A binder for this site on zebrafish (Danio rerio) EEF1A lysine methyltransferase 1 faces a mixed chemical surface. Aromatic rings lie beside charged side chains and backbone groups, many of them in loops. Covering the rings is generally favorable, but any polar group buried with them needs a partner to replace the water it loses.

Target sequence: MSQFWYSEETASRLAEELLQQAGEHGRIACLSAPSVYQKLKQLESVRSDGVSAVLLEFDRRFAAYGDEFVFYDYNNPLCLPEDLLPQSFDIVIADPPYLSEECLSKVTLTVKHLTKGKILLCTGAIMEEHAGKLLDLKMCSFLPRHNHNLANEFRCYVNYESRLLS

Starting binder, a helical miniprotein of 81 residues: SSKSEGLTREERRAALLDDVLQYIGIMRYSDQFTLDELLEYREQFDEVLRELERSGDPQIIEIARDAFSDLEQYIRYKEAQ

Computed backbone of the complex, before any changes:
């Protein structure tokens, strides 16, 4: 599986990272990363920072989360609702469903459209060269873990300095 | 974990919905699972579905039944390989 549900510890670490980078009243886009979105919502009851999140996902059953859900097909990377204004998210986390240059290239268009600048990419270790070339990202030392052993090792990649993921 | 302990009805509903959507998210990538792993997931999901059917929340039950049907169909496909 190129994407699998993150362990509780990993989801918590990524959610904490996103909250820290977004800052008070910040906006987070969760692109194909429902496990992190779910953790952000679980933490909402104990937060007073005014941070909001949008979940962009292909499976329309995620619409059960309500108005924060946006249908997203990476094959149409710029086909987005007009209220998702360009460069309006303080940070974008992306977890592309496939470990291919084609998929990452299309997701890159969406990420660059949405972010004010900060990017957190979670994908296979084998994608390091593409992540660097396409998005100028650097691999973090933090090793994300899933609830199930996957065929491919995963890594986090960022274009900013991260204390929690270094 | 005691995720349901001390929760309101609304919090319990949200937790169950999260569980169902977690299964949906995982199964989108089912092609990387062995048949044995898929059968284990079916067992786990069946237990969640039976608990939901006892709870009486029809919105979550409908989503869960639809997801379980997808899993069952994919397992039949893998068994035919």
């Amino acid at each position: 599986m190129s994407q699998f549900w993150y362990s509780e510890e990993t989801a918590s670490r990524l959610a904490e990272e996103l909250l820290q980078q977004a800052g008070e009243h910040g906006r987070i886009a969760c692109l194909s990363a429902p496990s992190v979105y779910q953790k952000l919502k679980q933490l909402e009851s104990v937060r007073s920072d005014g941070v909001s999140a949008v979940l962009l996902e292909f499976d329309r059953r995620f619409a059960a989360y309500g108005d924060e859900f946006v249908f997203y097909d990476y094959n149409n990377p710029l086909c987005l609702p007009e209220d998702l204004l360009p460069q309006s998210f303080d940070i974008v986390i992306a977890d592309p469903p496939y470990l291919s240059e084609e998929c990452l290239s299309k997701v890159t268009l969406t990420v660059k459209h949405l972010t004010k600048g900060k990017i957190l990419l979670c994908t296979g270790a084998i994608m390091e060269e593409h992540a660097g070339k396409l998005l100028d990202l650097k691999m973090c030392s933090f090793l994300p873990r899933h609830n199930h052993n996957l065929a491919n090792e995963f890594r986090c990649y960022v274009n900013y300095e991260s204390r929690l993921l270094s | 974990s005691s995720k349901s302990e001390g929760l309101t009805r609304e919090e319990r509903r949200a937790a169950l919905l999260d569980d169902v959507l977690q299964y949906i998210g995982i199964m989108r990538y089912s092609d990387q699972f062995t048949l044995d792993e898929l059968l284990e997931y079916r067992e786990q999901f069946d237990e969640v579905l039976r608990e939901l059917e006892r709870s009486g929340d029809p919105q979550i039950i409908e989503i869960a039944r639809d997801a379980f049907s997808d899993l069952e169909q994919y397992i039949r496909y893998k068994e035919a390989q």

All structures and binding effects described here are computed rather than measured. Each step makes one or more swaps in the working design, meaning the best binder so far, and is judged against it.

## Step 1: Positions 29 and 33

Y29->M with F33->Y comes out behind in the prediction. Binder position 29 leaves target P97 for L150 and F154, while position 33 leaves target F4 for L150. The new packing may not repay the loss of the old aromatic contacts, and the starting binder remains the working design.

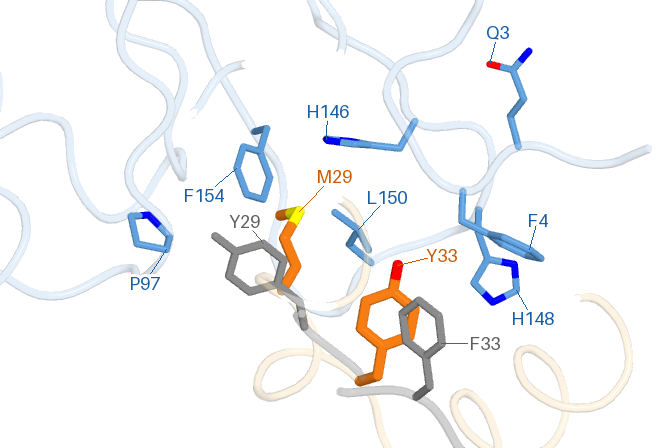
Y29->M and F33->Y near target F4, P97, L150 and F154, with old side chains gray, new ones orange and target residues blue. Here and below, any dashes link polar atoms that lie close in one sampled model; the text counts only contacts that most of the models share.

## Step 2: Positions 26, 62 and 66

Together, I26->S, E62->D and D66->S come out ahead in the prediction. Binder S26 gives up target W5 but stays against F4 and hydrogen-bonds to S2, so a small hydroxyl plausibly suits this loop. Binder S66 replaces a salt bridge to target R61 with a hydrogen bond, and binder position 62 has no lasting contact in either form. All three swaps are carried forward.

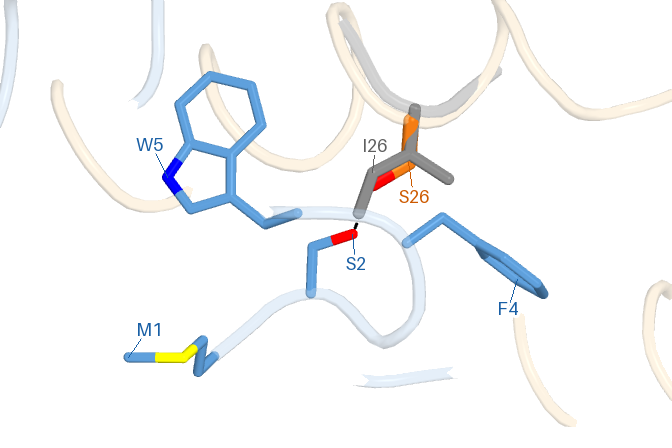
I26->S beside target M1, S2, F4 and W5.

## Step 3: Positions 17, 18 and 24

The prediction puts L17->W, D18->Y and I24->H far behind, with no reliable placement of the binder. Previously, binder L17 lay against target A64, D18 hydrogen-bonded to target Q38, Q42 and Y65, and I24 met target D59, R61 and F62. Three rings may be too bulky for this face of the first helix.

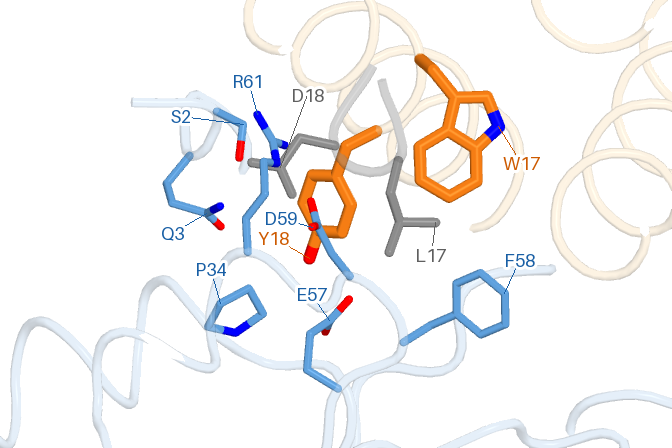
D18->Y and L17->W, with the old binder laid onto the new pose, near target P34, E57, F58 and R61.

## Step 4: Position 28

R28->K comes out about level and is not kept. Lysine preserves the salt bridge to target D95 but loses the one to E57, along with P97 packing and hydrogen bonds to the S32 and D95 backbones. New contacts from binder Q22 and Y23 to the target's N-terminus may compensate.

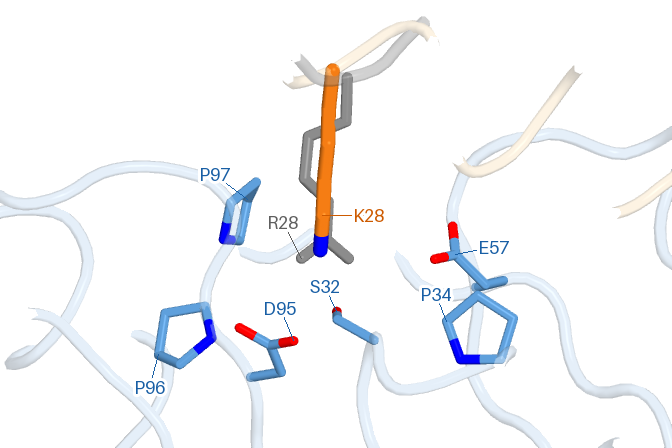
R28->K among target S32, E57, D95 and P97.

## Step 5: Positions 22 and 24

With Q22->Y and I24->D, the design falls far behind in the prediction, and its bound position becomes uncertain. Binder Q22 had packed against target W5 and hydrogen-bonded to Q38, a fit that tyrosine may disrupt. Binder D24 also puts a negative charge where isoleucine met target D59, which could cause repulsion.

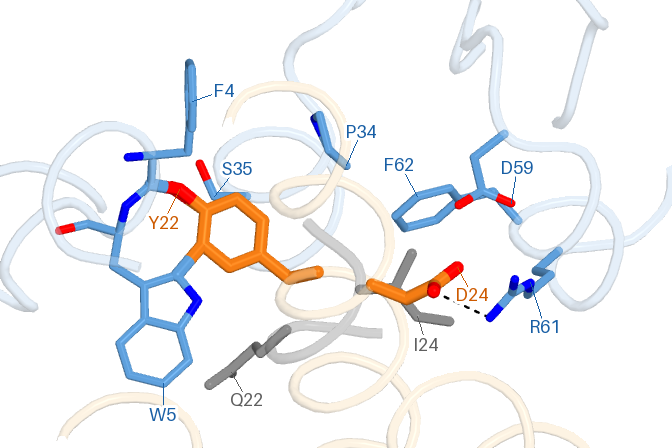
Q22->Y and I24->D near target W5, D59, R61 and F62.

## Step 6: Positions 33, 66 and 67

F33->L, S66->W and A67->E come out far behind. The local contacts look reasonable: binder L33 still meets target F4, while W66 lies against target R61 and E67 forms a salt bridge with it. However, binder I24 loses target F62 and binder R28 loses target P97. Crowding around target R61 might disturb the wider fit, although the contacts do not fully explain so large a drop.

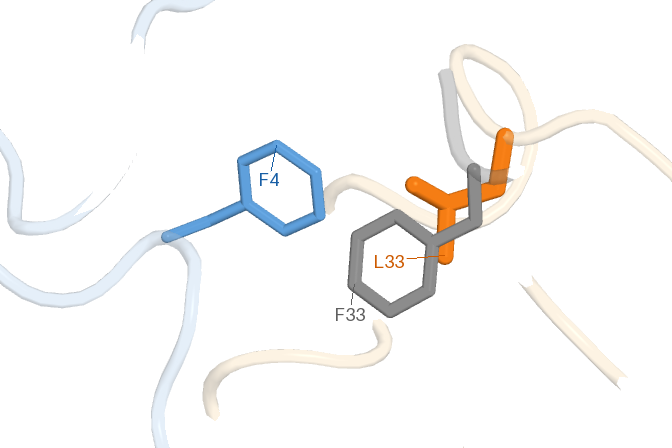
F33->L beside target F4.

## Step 7: Positions 28, 37 and 67

R28->K, E37->Q and A67->G edge slightly ahead in the prediction, and all enter the working design. Here binder K28 keeps both the salt bridge to target D95 and the hydrogen bonds to the S32 and D95 backbones. Binder position 37 moves from target H148 to F4, and position 67 still only grazes target R61. Since the lysine swap alone was level, the small gain seems to depend on its companions.

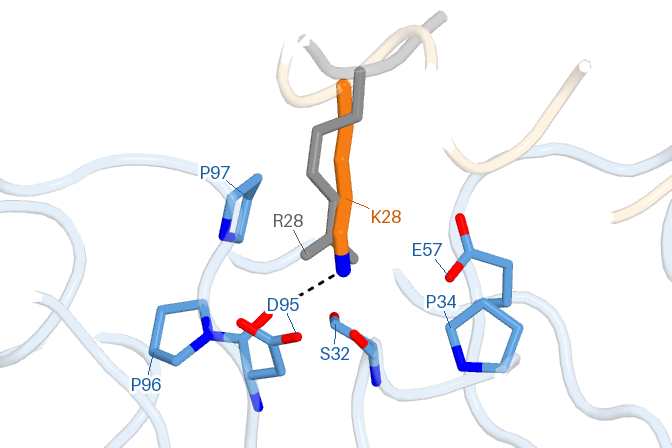
R28->K with target S32, P34, E57 and D95.

## Step 8: Position 24

I24->V comes out ahead in the prediction and is kept. Valine, one carbon smaller, retains the packing against target R61. Elsewhere, binder Q32 gains a hydrogen bond to target N152, and binder Q59 reaches target A64. This isolated swap earns the credit, perhaps because a smaller nonpolar group lets the helices settle more closely.

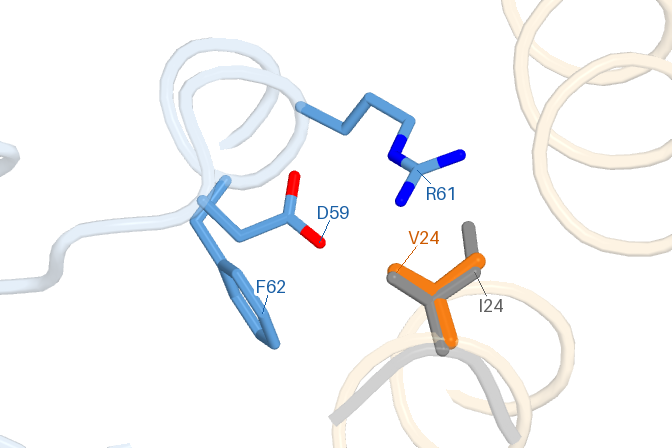
I24->V beside target D59, R61 and F62.

## Step 9: Positions 22 and 26

Pairing Q22->W with S26->V leaves the design far behind. Binder W22 spreads across the target's N-terminal loop, P34, S35 and Q38, while V26 lacks the hydroxyl that bonded to target S2. The binder shifts, and its K28 loses the hydrogen bonds to the target backbone. Broader packing apparently fails to repay these polar losses.

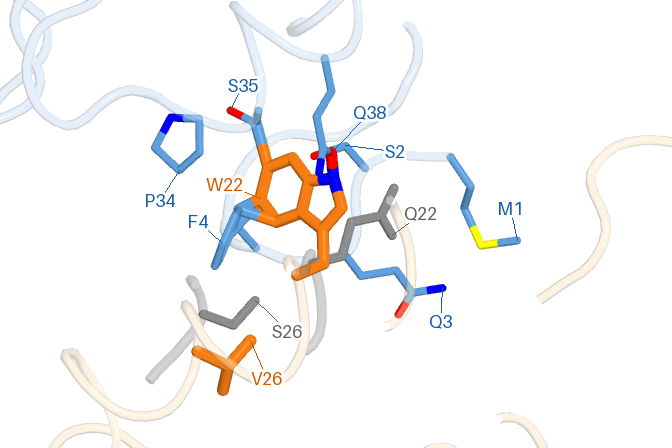
Q22->W and S26->V among target S2, F4, P34 and Q38.

## Step 10: Position 41

Y41->M is roughly even in the prediction, so the working design stands. Methionine packs against target F4 as tyrosine did, suggesting that a ring is unnecessary. Binder Q22 and S26 gain hydrogen bonds to the target backbone, but other contacts lapse, including that of binder D18 with target Q42.

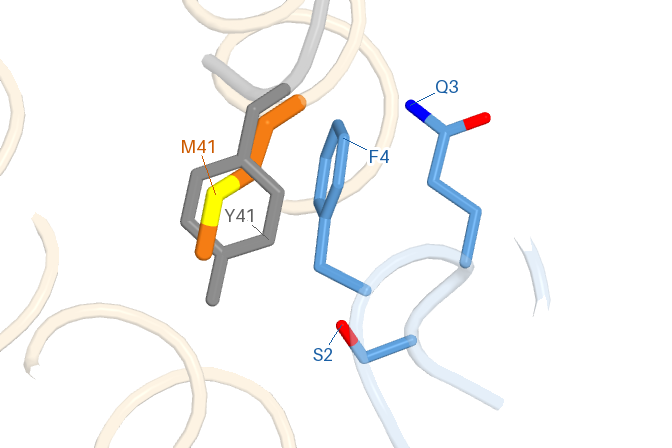
Y41->M beside target S2, Q3 and F4.

## Step 11: Positions 22 and 28

Q22->F and K28->H come out far behind in the prediction. Binder F22 covers much of the target's N-terminal loop but cannot supply the hydrogen bond to target Q38. Binder H28 bonds to target E57 and abandons S32 and D95. Shorter and usually uncharged, histidine is probably a poor substitute for lysine here, though either swap could be responsible.

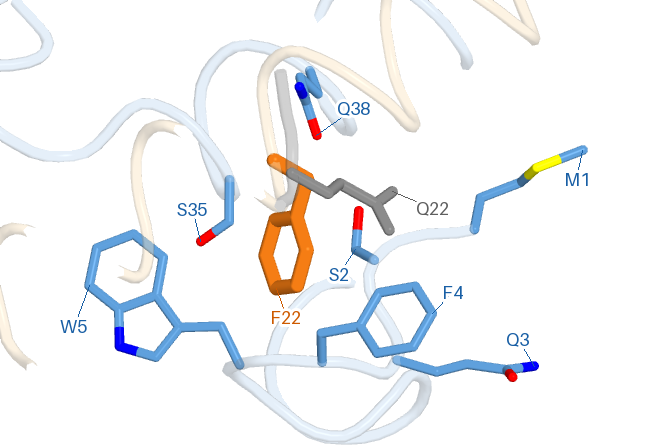
Q22->F among target S2, F4, W5 and Q38.

## Step 12: Positions 18, 23 and 44

The variant carrying D18->T, Y23->K and Q44->T lands far behind. Binder T18 merely brushes target Q38, Q42 and Y65, all hydrogen-bond partners of the aspartate, and neither K23 nor T44 holds a steady contact. The binder moves, and its S26 loses target S2 and F4. The aspartate may have helped to position the whole helix.

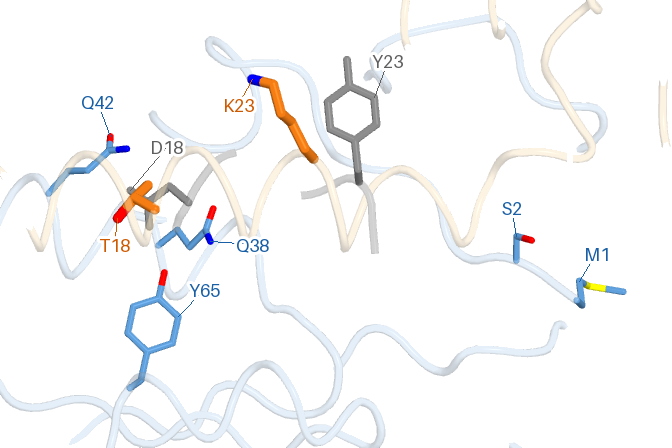
D18->T and Y23->K near target M1, S2, Q38, Q42 and Y65.

## Step 13: Positions 17, 32 and 44

L17->M, Q32->V and Q44->S come out behind in the prediction. Binder Q32 had engaged the target loop from L150 to N152 through packing and hydrogen bonds, whereas valine meets target F4 instead. Binder M17 keeps target A64 but loses Y65, and S44 makes no lasting contact. Release of the loop is a plausible cost.

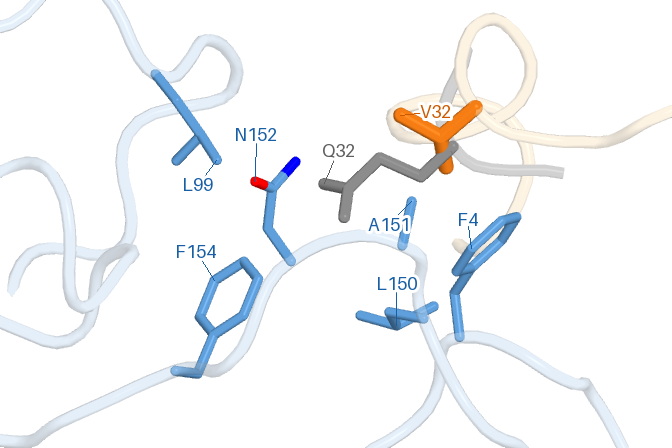
Q32->V near target F4, L150, A151 and N152.

## Step 14: Positions 23, 28 and 41

Y23->F, K28->R and Y41->M finish about level and are not adopted. Binder F23 turns from target M1 and S2 to F4, which binder F33 releases. Position 28 moves its salt bridge from target D95 to E57, and M41 touches target F4 and H148. These exchanges appear to balance.

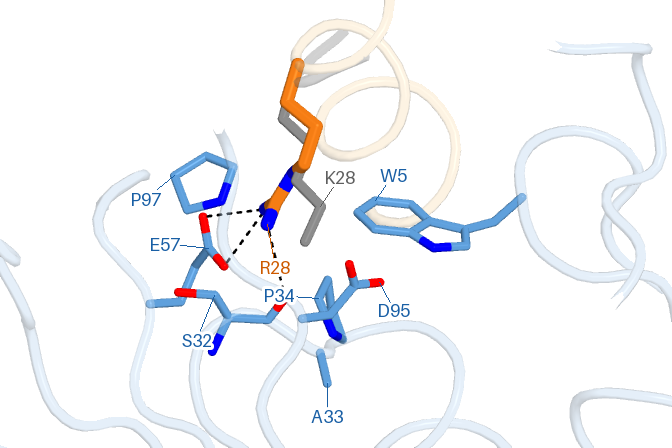
K28->R among target W5, S32, E57 and D95.

## Step 15: Positions 22, 26 and 29

Combining Q22->F, S26->E and Y29->V sends the design far behind in the prediction, without a dependable model of the complex. The replaced side chains had hydrogen-bonded to target Q38, S2 and D95, respectively. Binder Y29 had also packed against target H146, L150 and F154, a span that valine is unlikely to cover.

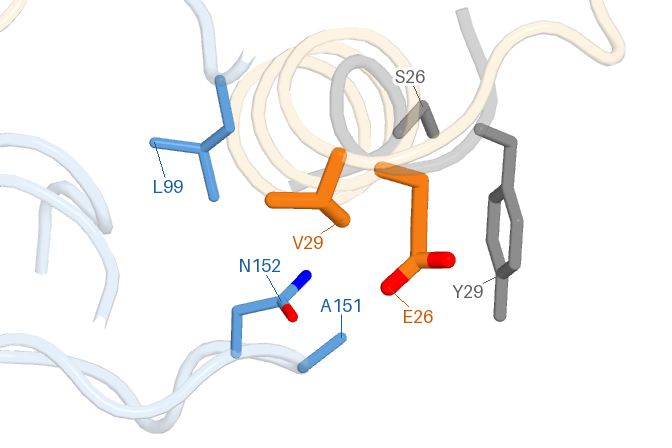
Y29->V and S26->E, with the old binder laid onto the new pose, near target L99, A151 and N152.

## Step 16: Positions 21, 33 and 63

L21->A, F33->L and I63->H come out far behind, and the binder cannot be placed with confidence. Its L21 had rested against target R61, F62 and Y65, its F33 against target F4 and L150, and its I63 against target R61. Removing nonpolar surface from several patches at once is a likely cause.

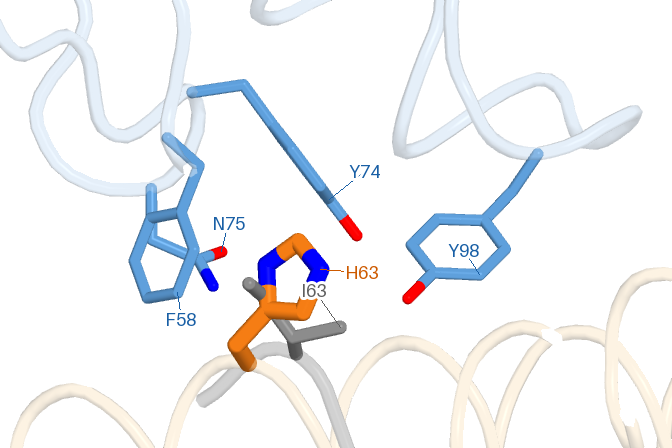
I63->H, with the old binder laid onto the new pose, near target F58, Y74, N75 and Y98.

## Step 17: Positions 41 and 52

Y41->M with L52->A comes out ahead in the prediction, and both swaps are kept. Binder M41 stays against target F4, while binder Q22 and S26 gain hydrogen bonds to the backbones of target S2 and F4. Methionine alone did this too without pulling ahead, which points to a contribution from L52->A. Binder position 52 has no steady target contact before or after, so the mechanism is unexplained.

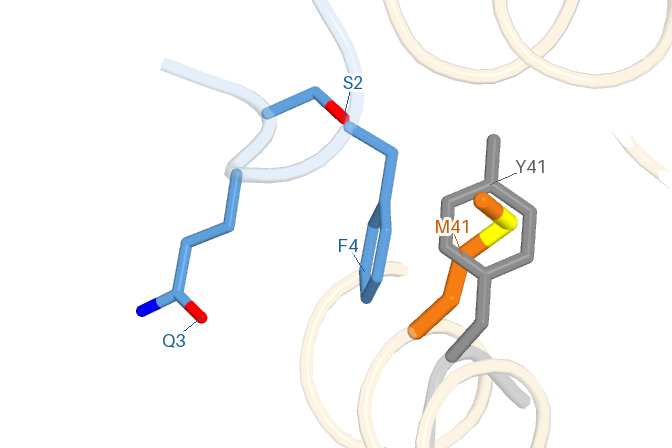
Y41->M with target S2, Q3 and F4.

## Step 18: Positions 22, 23 and 66

The prediction places Q22->N, Y23->K and S66->A far behind. Binder N22 still bonds to target Q38 but exchanges M1, S2 and W5 for F4, and binder K23 bonds to the backbone of target M1. Binder A66 only packs against target R61, where serine hydrogen-bonded, and binder V24 loses that arginine altogether. A rearranged loop and a looser hold on the arginine may both contribute.

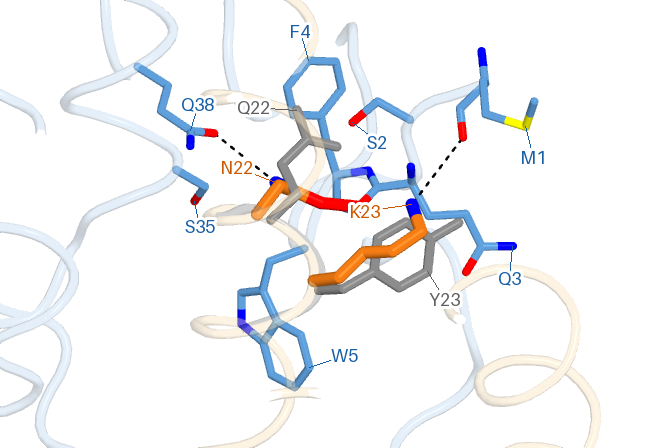
Q22->N and Y23->K among target M1, S2, F4, W5 and Q38.

## Step 19: Positions 32 and 63

Q32->L and I63->Y come out behind in the prediction. Binder L32 keeps the main-chain hydrogen bond to target A151 and packs against L150 and F154, but loses the bond to N152. Binder Y63 still meets target R61, while binder K28 loses its salt bridge to target D95. As with valine, the result is consistent with position 32 needing a polar group.

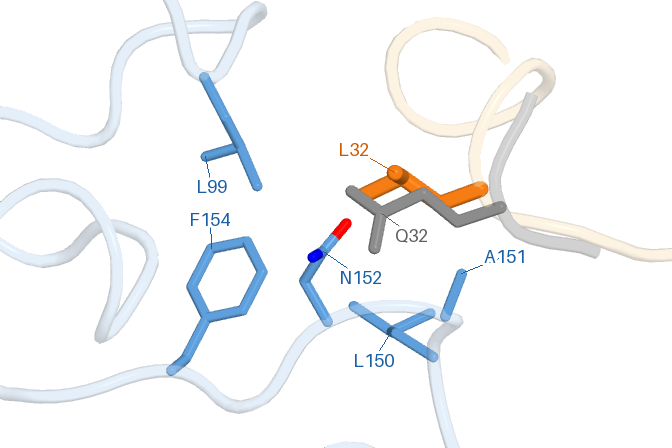
Q32->L beside target L150, A151, N152 and F154.

## What the target favors

The best design overall is that of step 17, which comes out far ahead of the start in the prediction and has a confidently modelled interface. It carries I24->V, I26->S, R28->K, E37->Q, Y41->M, L52->A, E62->D, D66->S and A67->G.

Final sequence: SSKSEGLTREERRAALLDDVLQYVGSMKYSDQFTLDQLLEMREQFDEVLREAERSGDPQIIDIARSGFSDLEQYIRYKEAQ

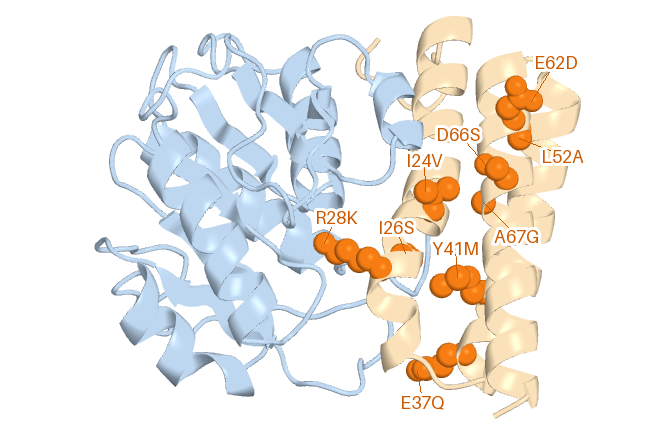
The final complex, with the target pale blue, the binder pale orange and side chains that differ from the start as orange spheres.

The binder's first helix carries most of the interface. The predictions favor aliphatic side chains at binder L17, L21 and V24, against the target helix spanning R61 to Y65, with valine preferred over isoleucine at 24. They favor hydrogen-bonding groups at binder D18 and Q22 near target Q38, at binder S26 beside target S2, and at binder Q32 beside target N152. Binder position 28 suits a long, positive side chain, either lysine or arginine, facing target D95 or E57.

Around these, the favored designs keep aromatic binder Y29 and F33 against the target loops bearing L150 and F4, and accept methionine or tyrosine at 41. The third helix surrounds target R61 with nonpolar I63, polar S66 and acidic D70.

The predictions disfavor variants with rings at binder position 22, histidine or aspartate at 24, nonpolar residues at 32, or a replacement for D18. Each of those swaps was made alongside others, so these cautions are inferences. Overall, the predictions favor compact side chains that preserve the hydrogen bonds over bulky ones that simply touch more of the target.